Substitutions in an antibody Fv directed at an actinomycete peptidase-domain protein

The target is a protein from Actinomycetes containing a peptidase S24/S26A/S26B/S26C domain.

Target sequence: MRFFAARVSGPSMVPTLRSGDLILARRTTSARPGDVVVARFRSRPDLLVVKRVVRAEAGGWWLVSDNGLTSDDSRAYGVADVVGRVIARYWPSPRSVMRHKGTGVTEP

Starting Fv: VH: QVQLQESGPGLVKPSETLSLTCAVSGHSITSSYNLGWIRQPPGRGLEWIGSIYRGGRTYTNPSLKSRATISVDTSKNQFSLKLNSVTAADTAVYYCARSDEDISFFAYWGQGTLVTVSS VL: DIQLTQSPSFLSASVGDRVTIICRASQGILKYLAWYQQKPGKAPKLLIYAASYLQSGVPSRFSGSGSGTEFTLTISSLQPEDFATYYCQQRFDKPQTFGQGTKVEIK

A model of the two together, with the target as the first chain:
Amino acid sequence: MRFFAARVSGPSMVPTLRSGDLILARRTTSARPGDVVVARFRSRPDLLVVKRVVRAEAGGWWLVSDNGLTSDDSRAYGVADVVGRVIARYWPSPRSVMRHKGTGVTEP
Amino acid sequence: QVQLQESGPGLVKPSETLSLTCAVSGHSITSSYNLGWIRQPPGRGLEWIGSIYRGGRTYTNPSLKSRATISVDTSKNQFSLKLNSVTAADTAVYYCARSDEDISFFAYWGQGTLVTVSS
Amino acid sequence: DIQLTQSPSFLSASVGDRVTIICRASQGILKYLAWYQQKPGKAPKLLIYAASYLQSGVPSRFSGSGSGTEFTLTISSLQPEDFATYYCQQRFDKPQTFGQGTKVEIK
Repeated sequence: MRFFAARVSGPSMVPTLRSGDLILARRTTSARPGDVVVARFRSRPDLLVVKRVVRAEAGGWWLVSDNGLTSDDSRAYGVADVVGRVIARYWPSPRSVMRHKGTGVTEP
Repeated sequence: QVQLQESGPGLVKPSETLSLTCAVSGHSITSSYNLGWIRQPPGRGLEWIGSIYRGGRTYTNPSLKSRATISVDTSKNQFSLKLNSVTAADTAVYYCARSDEDISFFAYWGQGTLVTVSS
Repeated sequence: DIQLTQSPSFLSASVGDRVTIICRASQGILKYLAWYQQKPGKAPKLLIYAASYLQSGVPSRFSGSGSGTEFTLTISSLQPEDFATYYCQQRFDKPQTFGQGTKVEIK
């Protein structure tokens, strides 16, 4: 299976994704800065999360929430393992997940 | 109301260790996302020294080249800063600060304590 | 490191003026930006968090906007108690960094 669906829970990816959105992700363990991914923090292996990739770090990925309010991401939990790259929301209406727009780190 | 209070020596000799403690009253420090130390040299801007995040992860400013250590004592509701091998460039007002439970910006600050590094 | 550059560094204004301070980040920081006010001899006071949210107890004449790399603090009608130094801060990534400050002085 190259793709999977998931339902977004919680406000961490507002305005990019909202709680209740249904998303389509491509199964992969790799990502690039600015991708939106489905992942697991190594320190919290029971939960799947949706976050934005900042960089590779320590053999995993450093992730940040989009909402600007909380640090319920790598800043609190450390590195994560990517399960898939989010490519689209298909409910409540079809949208591609926004292209990288200067979010994350600049190459040295 | 939540209060933070810095304590420690106001004068430190060059090459020695600067030690400060922040006592927190009114809330448990385990509830904060971000417990931090910030300094301000006289007449200059603010510099983040480091933070302890919820879950125990600790980060320090690489500009301090591993001289800074931040620790927490949950039984005393305190967190601390040690800065090794100080020089005159470390003379500053030192602030402790913390975030709210849900918002990881520094909403609460201590009054600040001047630490002078002088022979 | 993420550099924050404030414009202007100094500003002279009269009571009642609309004041605008800009903070530019060297890379995208989403909305992980705060604004602080600092008066001489006092600790910084949080005014705005997450780019645009007003901290409790802060007068409504203060507002913030922006995302990504450019952010604005606005004081709609400057009051005598607003003469201070203003700092932006990002916490998108470590090390957390502050802008160099904007001193607002009475004209």

The site centres on a target loop running from Ser65 to Asp73 and a short helix from Ser74 to Tyr77. Neighbouring strands contribute Val54, Arg55, Glu57, Trp62 and Val64.

All structures and binding outcomes here are computed estimates, and none has been measured. Each mutant is made from, and compared with, the best design so far, called the incumbent. Numbering is sequential along each chain. Antibody residues are marked heavy-chain or light-chain, and unmarked residues belong to the target.

1. Heavy-chain Tyr53 rests against Arg75, heavy-chain Arg57 against Tyr77 and Gly78, and light-chain Phe92 against Val54 and Val64. Would changing heavy-chain tyrosine 53 to glutamine, heavy-chain arginine 57 to tyrosine and light-chain phenylalanine 92 to leucine disrupt binding? Prediction: Yes, severely. No reliable pose emerges. Losing two aromatic rings may cost packing, but the substitutions cannot be judged separately.

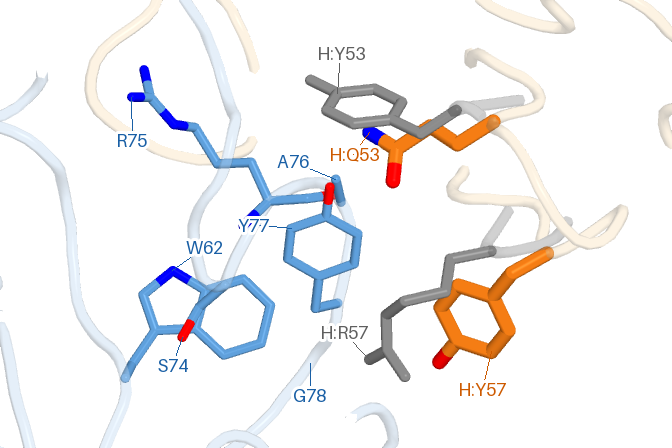
Heavy-chain tyrosine 53 to glutamine and arginine 57 to tyrosine, overlaid on the earlier pose near Arg75 and Tyr77, with old side chains gray, new ones orange and target residues blue. In every panel, a dashed line is a polar contact in that particular model; a bond that most other predictions lack is treated as absent in the text.

2. Heavy-chain Tyr53 contacts Arg75, and light-chain Leu30 grazes Val64 to Asp66. Light-chain Tyr32 lies against Ser65, Gly68 and Arg75, hydrogen-bonding to Arg75 and the loop backbone. Does changing heavy-chain tyrosine 53 to aspartate, light-chain leucine 30 to glycine and light-chain tyrosine 32 to leucine strengthen or weaken the complex? Prediction: It weakens it greatly, leaving the pose uncertain. Leucine has neither tyrosine's flat ring nor its hydroxyl, one plausible cause.

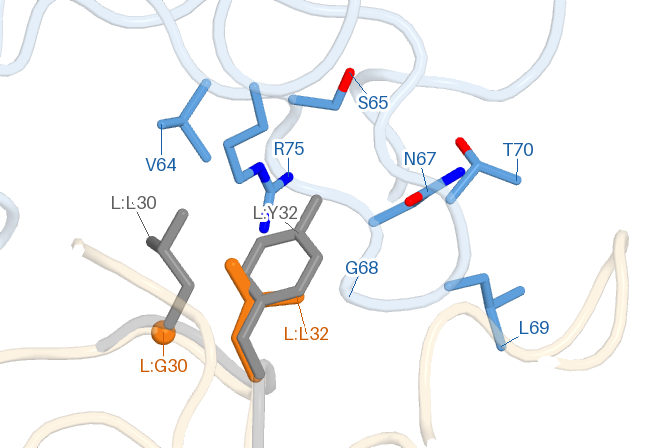
Light-chain tyrosine 32 to leucine and leucine 30 to glycine, overlaid on the earlier pose near Ser65, Gly68 and Arg75.

3. Heavy-chain Phe106 has no consistent contact, light-chain Arg91 hydrogen-bonds to Ser71 and through its backbone to Arg75, and light-chain Phe92 covers Val54 and Val64. Statement: changing heavy-chain phenylalanine 106 to leucine, light-chain arginine 91 to lysine and light-chain phenylalanine 92 to proline would impair recognition. True? Prediction: True, and badly. The model finds no dependable pose. Proline may both uncover the valines and distort CDR-L3.

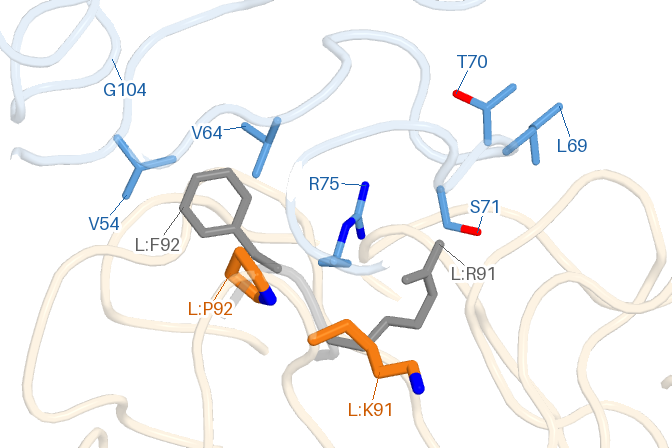
Light-chain phenylalanine 92 to proline and arginine 91 to lysine, with Val54, Val64, Ser71 and Arg75.

4. Light-chain Pro95, in CDR-L3, makes no lasting contact with the target. Does changing light-chain proline 95 to valine gain or lose affinity? Prediction: It gains affinity, and this mutant becomes the incumbent. The valine makes no lasting contact either, but heavy-chain Tyr59 now hydrogen-bonds to the Arg75 backbone. The effect seems indirect, perhaps because removing proline's constraint lets neighbouring loops settle.

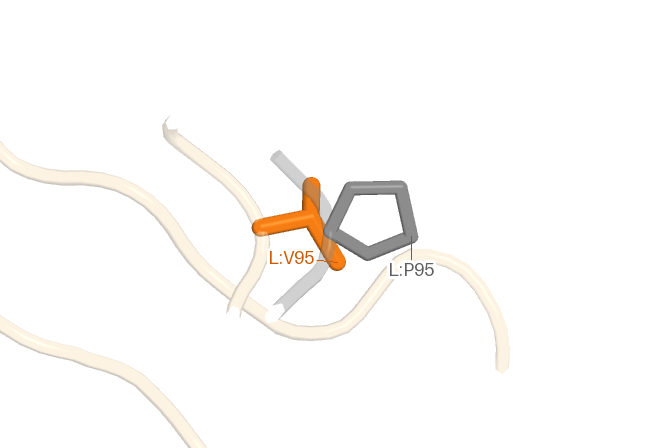
Light-chain proline 95 to valine, with no target residue near enough to draw.

5. Light-chain Tyr49 and Tyr53 both lean on Leu69, while light-chain Phe92 meets Val54 and Val64. Would changing light-chain tyrosine 49 to histidine, tyrosine 53 to serine and phenylalanine 92 to tyrosine disrupt binding? Prediction: Yes, severely. Light-chain Tyr92 still reaches the valines, but Leu69 loses most of its cover and heavy-chain Tyr59 loses its hydrogen bond. Exposing the leucine or placing a hydroxyl beside the valines could each be costly.

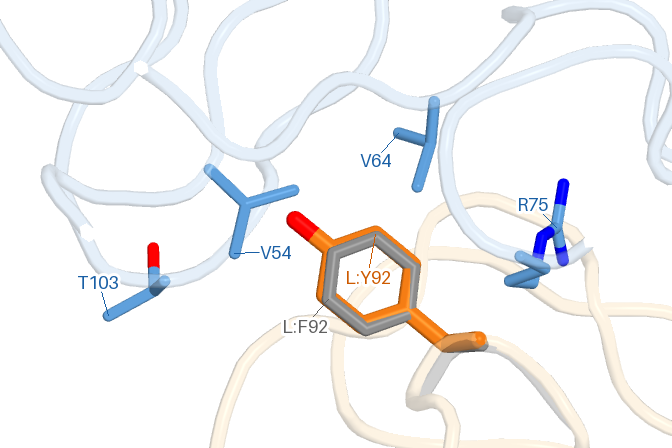
Light-chain phenylalanine 92 to tyrosine, with Val54, Val64, Arg75 and Thr103.

6. Light-chain Phe92 sits on the two valines, and light-chain Asp93 forms a salt bridge with Arg55. Does changing light-chain phenylalanine 92 to tryptophan and aspartate 93 to threonine strengthen or weaken the complex? Prediction: It weakens it sharply, with no trustworthy pose. Tryptophan may be too bulky, and threonine cannot supply the charge that pairs with Arg55.

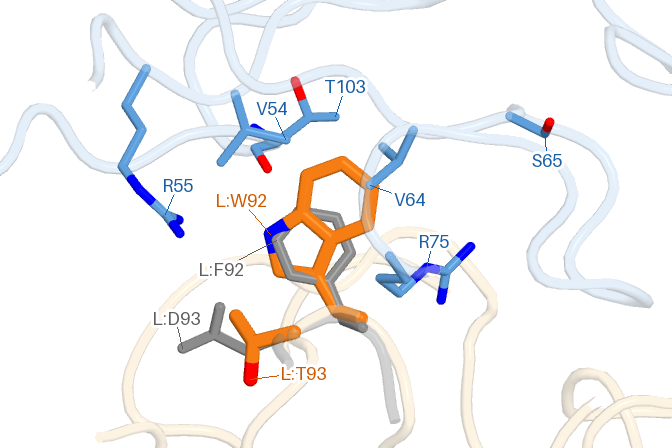
Light-chain phenylalanine 92 to tryptophan and aspartate 93 to threonine, overlaid on the earlier pose near Val54, Arg55 and Val64.

7. Light-chain Lys31, in CDR-L1, only brushes Gly68. Statement: changing light-chain lysine 31 to glutamine would impair recognition. True? Prediction: True, recognition would suffer. Glutamine brushes Asp66 and Gly68, so the contacts explain little. Lysine may offer a longer-range attraction to Asp66.

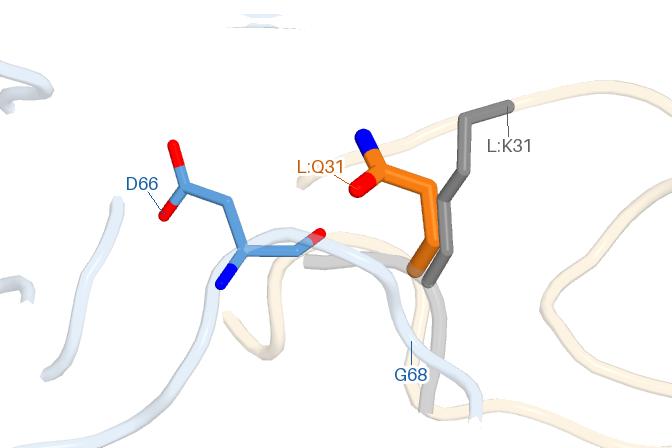
Light-chain lysine 31 to glutamine, with Asp66 and Gly68.

8. Heavy-chain Tyr33 lies along Thr70, Ser71 and Asp72. Light-chain Tyr32 hydrogen-bonds to Arg75 and the backbone of Ser65 and Thr70. Does changing heavy-chain tyrosine 33 to glutamate and light-chain tyrosine 32 to phenylalanine gain or lose affinity? Prediction: It loses affinity. The glutamate touches Thr70 and bonds to the Ser71 backbone. The phenylalanine keeps the ring's packing but none of the hydrogen bonds, which suggests that the hydroxyl matters.

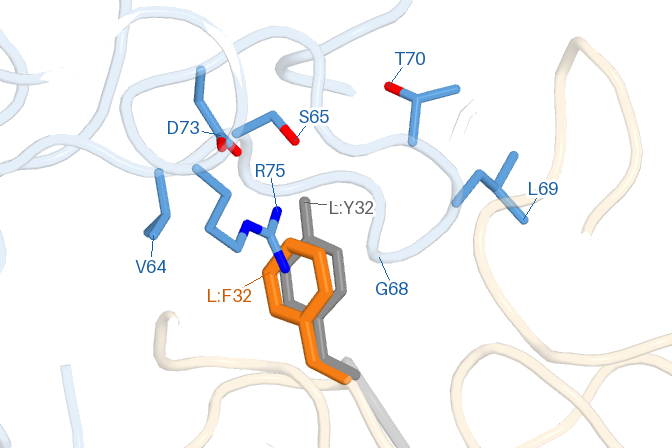
Light-chain tyrosine 32 to phenylalanine, with Ser65, Gly68, Thr70 and Arg75.

9. Heavy-chain Tyr33 contacts Thr70 to Asp72, heavy-chain Asp102 skims Leu69 and Thr70, and light-chain Leu30 skims Val64 to Asp66 and His100. Would changing heavy-chain tyrosine 33 to arginine, heavy-chain aspartate 102 to serine and light-chain leucine 30 to isoleucine disrupt binding? Prediction: No, binding looks undisturbed, and the incumbent stays. The arginine forms a salt bridge with Asp72, the isoleucine meets Asp66, and the serine remains peripheral. These gains may merely offset the lost ring.

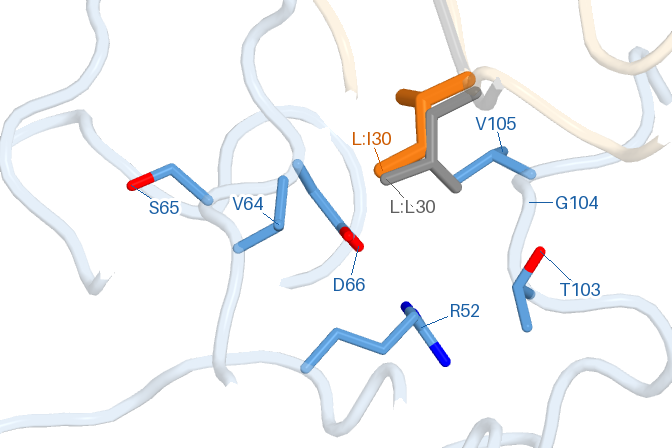
Light-chain leucine 30 to isoleucine, with Val64, Ser65 and Asp66.

10. Heavy-chain Tyr59 touches Trp62 and bonds to the Arg75 backbone. Heavy-chain Ser104 touches Thr70 and bonds to Ser71 and the Leu69 backbone, and light-chain Ala50 abuts Leu69. Does changing heavy-chain tyrosine 59 to phenylalanine, heavy-chain serine 104 to threonine and light-chain alanine 50 to serine strengthen or weaken the complex? Prediction: It weakens it greatly, and no convincing pose remains. These modest changes remove a bonding hydroxyl, add bulk against the loop and put polarity beside a leucine, and any could contribute.

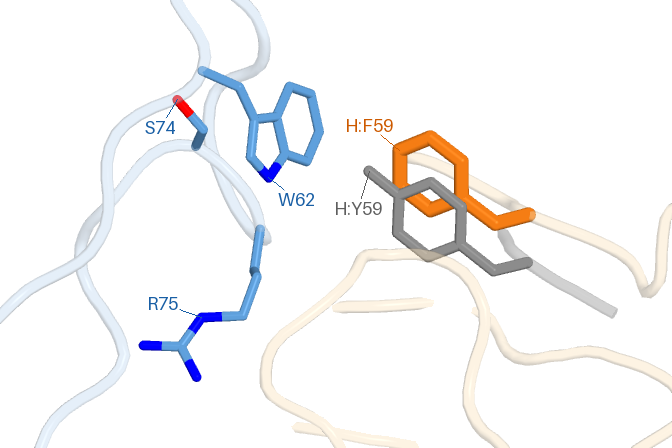
Heavy-chain tyrosine 59 to phenylalanine, with Trp62, Ser74 and Arg75.

11. Heavy-chain Arg54 grazes Ala76. Light-chain Arg91 hydrogen-bonds to Leu69, Thr70, Ser71 and Arg75, with its positive charge close to that of Arg75. Statement: changing heavy-chain arginine 54 to lysine and light-chain arginine 91 to asparagine would impair recognition. True? Prediction: Not true; recognition would improve, making this the incumbent. The lysine still grazes Ala76, the asparagine keeps only the backbone bond to Arg75, and heavy-chain Ser104 gains a bond to the Leu69 backbone. Relief of charge repulsion may outweigh the lost bonds, although neither substitution is tested alone.

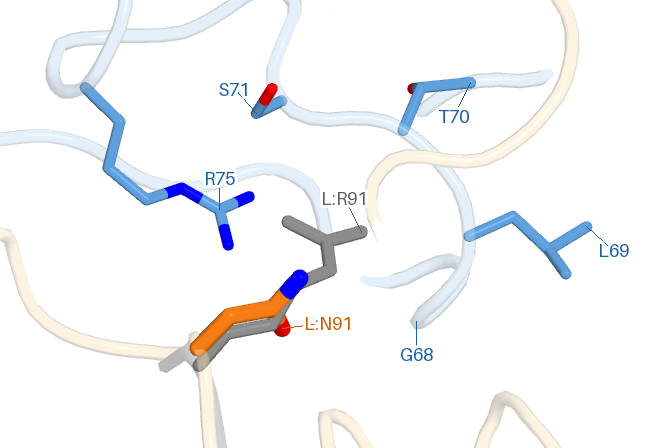
Light-chain arginine 91 to asparagine, with Leu69, Thr70, Ser71 and Arg75.

12. Light-chain Gly28 lightly touches Gly104 and Val105. Does changing light-chain glycine 28 to asparagine gain or lose affinity? Prediction: Neither; affinity is about unchanged, and the incumbent stands. The asparagine settles against Thr103 and Gly104. Light-chain Asp93 gains a bond to Trp62, while light-chain Tyr32 gains contact with Val64 but loses its Thr70 bond. Extra contact at this edge apparently adds little.

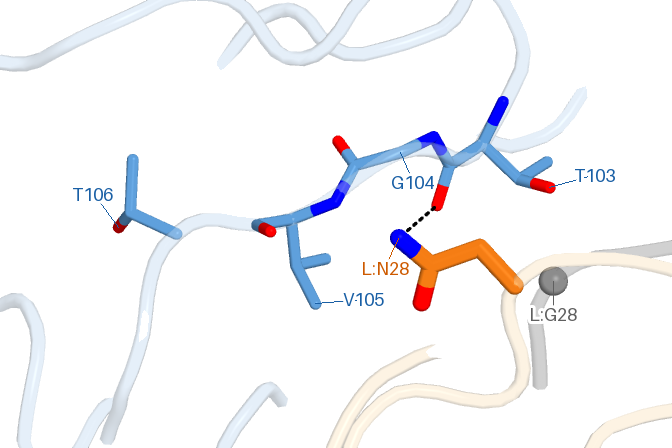
Light-chain glycine 28 to asparagine, with Thr103, Gly104 and Val105.

13. Heavy-chain Tyr33 rests on Ser71, heavy-chain Asp102 skims Leu69 and Thr70, and light-chain Tyr53 leans on Leu69. Would changing heavy-chain tyrosine 33 to aspartate, heavy-chain aspartate 102 to serine and light-chain tyrosine 53 to asparagine disrupt binding? Prediction: No, it enhances binding, and the mutant takes over as incumbent. The new aspartate touches Thr70 and bonds to both the backbone and side chain of Ser71. The serine stays peripheral, the asparagine leaves Leu69, and light-chain Asp93 bonds to Trp62, while some bonds to the loop backbone disappear. A short carboxylate plausibly suits Ser71, but the three substitutions share the credit.

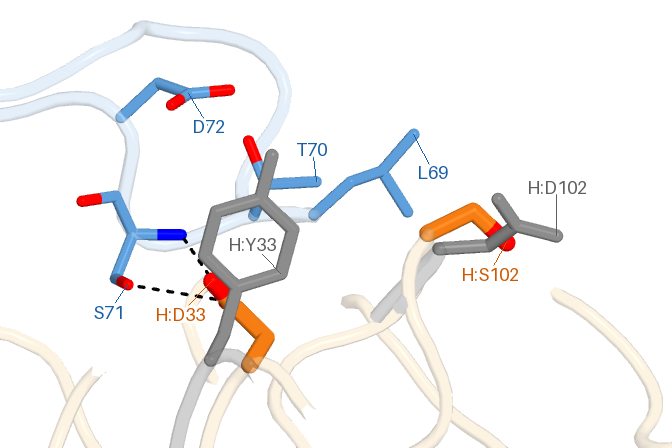
Heavy-chain tyrosine 33 to aspartate and aspartate 102 to serine, with Leu69, Thr70, Ser71 and Asp72.

14. Heavy-chain Phe105 brushes Gly68. Light-chain Tyr32 fits against Val64, Ser65, Gly68 and Arg75 and bonds to the Ser65 backbone. Does changing heavy-chain phenylalanine 105 to tyrosine and light-chain tyrosine 32 to arginine strengthen or weaken the complex? Prediction: It weakens it sharply. The new tyrosine still only brushes Gly68. The arginine bonds to the loop backbone and pairs with Asp73, but it brings positive charge beside Arg75, and heavy-chain Asp33 loses its Ser71 bonds. Added polar contacts apparently cannot make up for the repulsion and the missing ring.

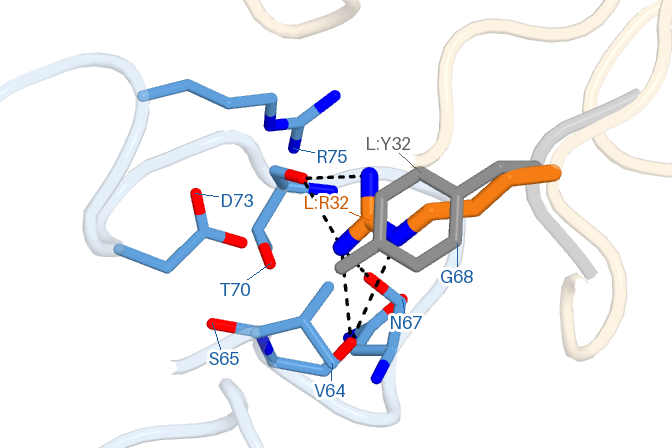
Light-chain tyrosine 32 to arginine, with Ser65, Asn67, Asp73 and Arg75.

15. Heavy-chain Tyr53 contacts Ser71 and Arg75, heavy-chain Arg57 lies on Ala76 and Tyr77, and heavy-chain Ser104 touches Thr70 and bonds backbone to backbone with Leu69. Statement: changing heavy-chain tyrosine 53 to phenylalanine, arginine 57 to serine and serine 104 to methionine would impair recognition. True? Prediction: True, and badly. The phenylalanine retains only Arg75, and the serine scarcely reaches the helix. The methionine meets Thr70 and Ser71 without the Leu69 bond, and its bulk may explain why heavy-chain Asp33 loses its hold on Ser71.

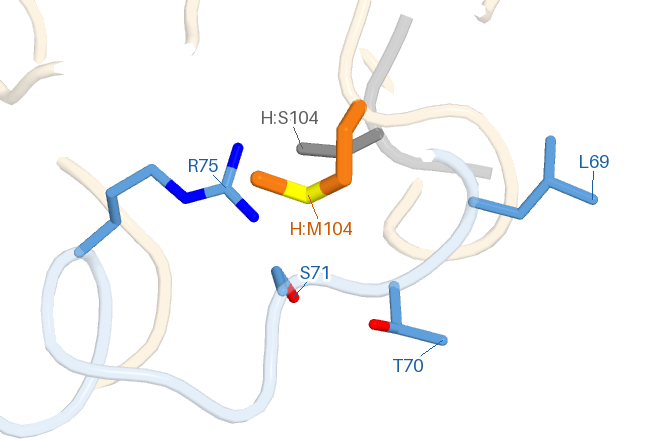
Heavy-chain serine 104 to methionine, with Leu69, Thr70, Ser71 and Arg75.

16. Light-chain Asp93 pairs with Arg55 and bonds to Trp62. Light-chain Lys94 pairs with Glu57 and rests on Trp62, close to the like-charged Arg55. Does changing light-chain aspartate 93 to threonine and lysine 94 to asparagine gain or lose affinity? Prediction: It loses a great deal. The threonine makes only glancing contacts, while the asparagine bonds to Arg55 and stays on Trp62. Both salt bridges vanish, the likeliest cause, and heavy-chain Asp33 again releases Ser71.

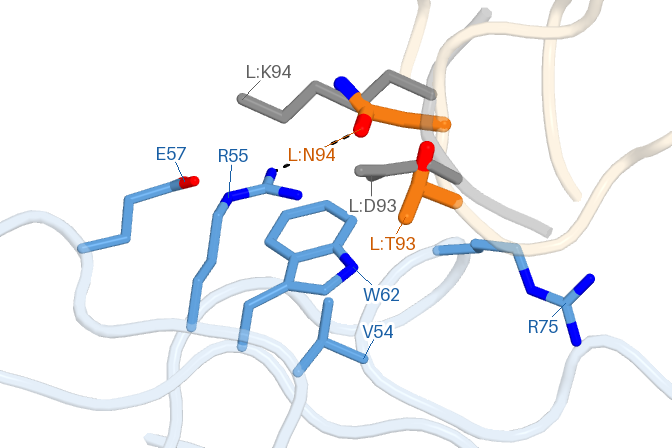
Light-chain aspartate 93 to threonine and lysine 94 to asparagine, with Arg55, Glu57 and Trp62.

17. Heavy-chain Asp33 bonds to Ser71, heavy-chain Arg57 lies on Ala76 and Tyr77, and heavy-chain Tyr59 bonds to the Arg75 backbone. Would changing heavy-chain aspartate 33 to leucine, arginine 57 to lysine and tyrosine 59 to phenylalanine disrupt binding? Prediction: Yes, binding is weakened. The lysine preserves the helix contacts and the phenylalanine meets Trp62 and Arg75, but the leucine hardly touches the loop. The lost hydrogen bonds to Ser71 and Arg75 probably account for the decline.

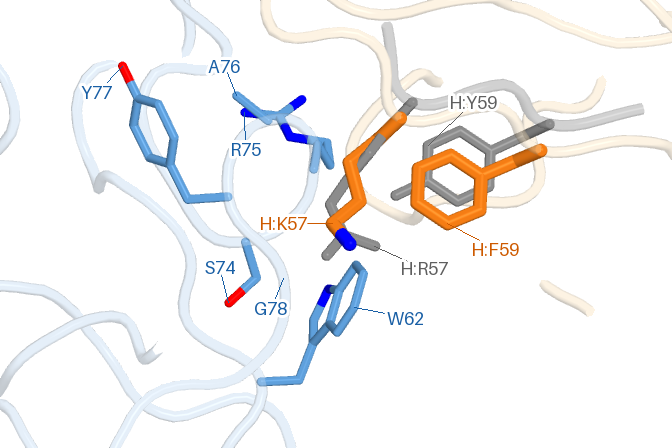
Heavy-chain arginine 57 to lysine and tyrosine 59 to phenylalanine, with Trp62, Arg75, Ala76 and Tyr77.

Mutant 13 is the best design overall, with a confidently modelled interface and far better predicted binding than the start. It carries heavy-chain Asp33, Lys54 and Ser102 and light-chain Asn53, Asn91 and Val95, accumulated from mutants 4, 11 and 13.

Final Fv: VH: QVQLQESGPGLVKPSETLSLTCAVSGHSITSSDNLGWIRQPPGRGLEWIGSIYKGGRTYTNPSLKSRATISVDTSKNQFSLKLNSVTAADTAVYYCARSDESISFFAYWGQGTLVTVSS VL: DIQLTQSPSFLSASVGDRVTIICRASQGILKYLAWYQQKPGKAPKLLIYAASNLQSGVPSRFSGSGSGTEFTLTISSLQPEDFATYYCQQNFDKVQTFGQGTKVEIK

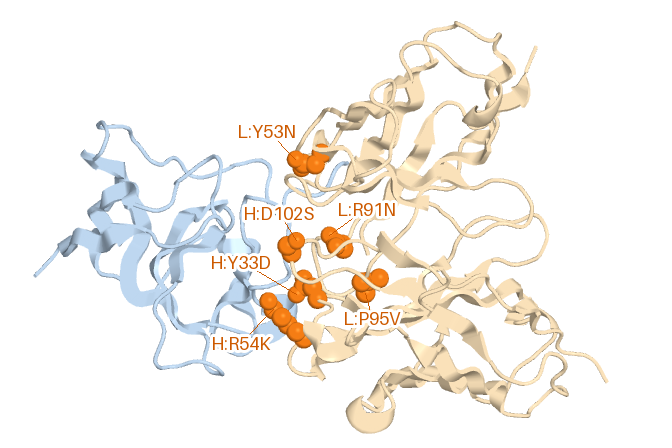
The whole final complex, with the target pale blue, the binder pale orange and side chains that differ from the start as orange spheres.

What does this target want from a binder? Most substitutions come in groups, so preferences at single positions are largely inferred. Around Arg75, the predictions favor tyrosines at light-chain 32 and heavy-chain 53 and 59, a neutral asparagine at light-chain 91, and a long side chain at heavy-chain 57 to reach Ala76 and Tyr77. Along Leu69 to Ser71, they favor a short hydrogen-bond acceptor at heavy-chain 33, a small serine at heavy-chain 104 and light-chain Tyr49 against the leucine. On the strands, they favor light-chain Phe92 over the valines, with light-chain Asp93 and Lys94 answering Arg55 and Glu57. Away from the main contacts, valine is preferred to proline at light-chain 95, and lysine to glutamine at light-chain 31.

The predictions argue against placing positive charge beside Arg75, removing the hydroxyls of light-chain Tyr32 or heavy-chain Tyr59, enlarging heavy-chain Ser104, replacing light-chain Phe92, or neutralizing the CDR-L3 charge pair.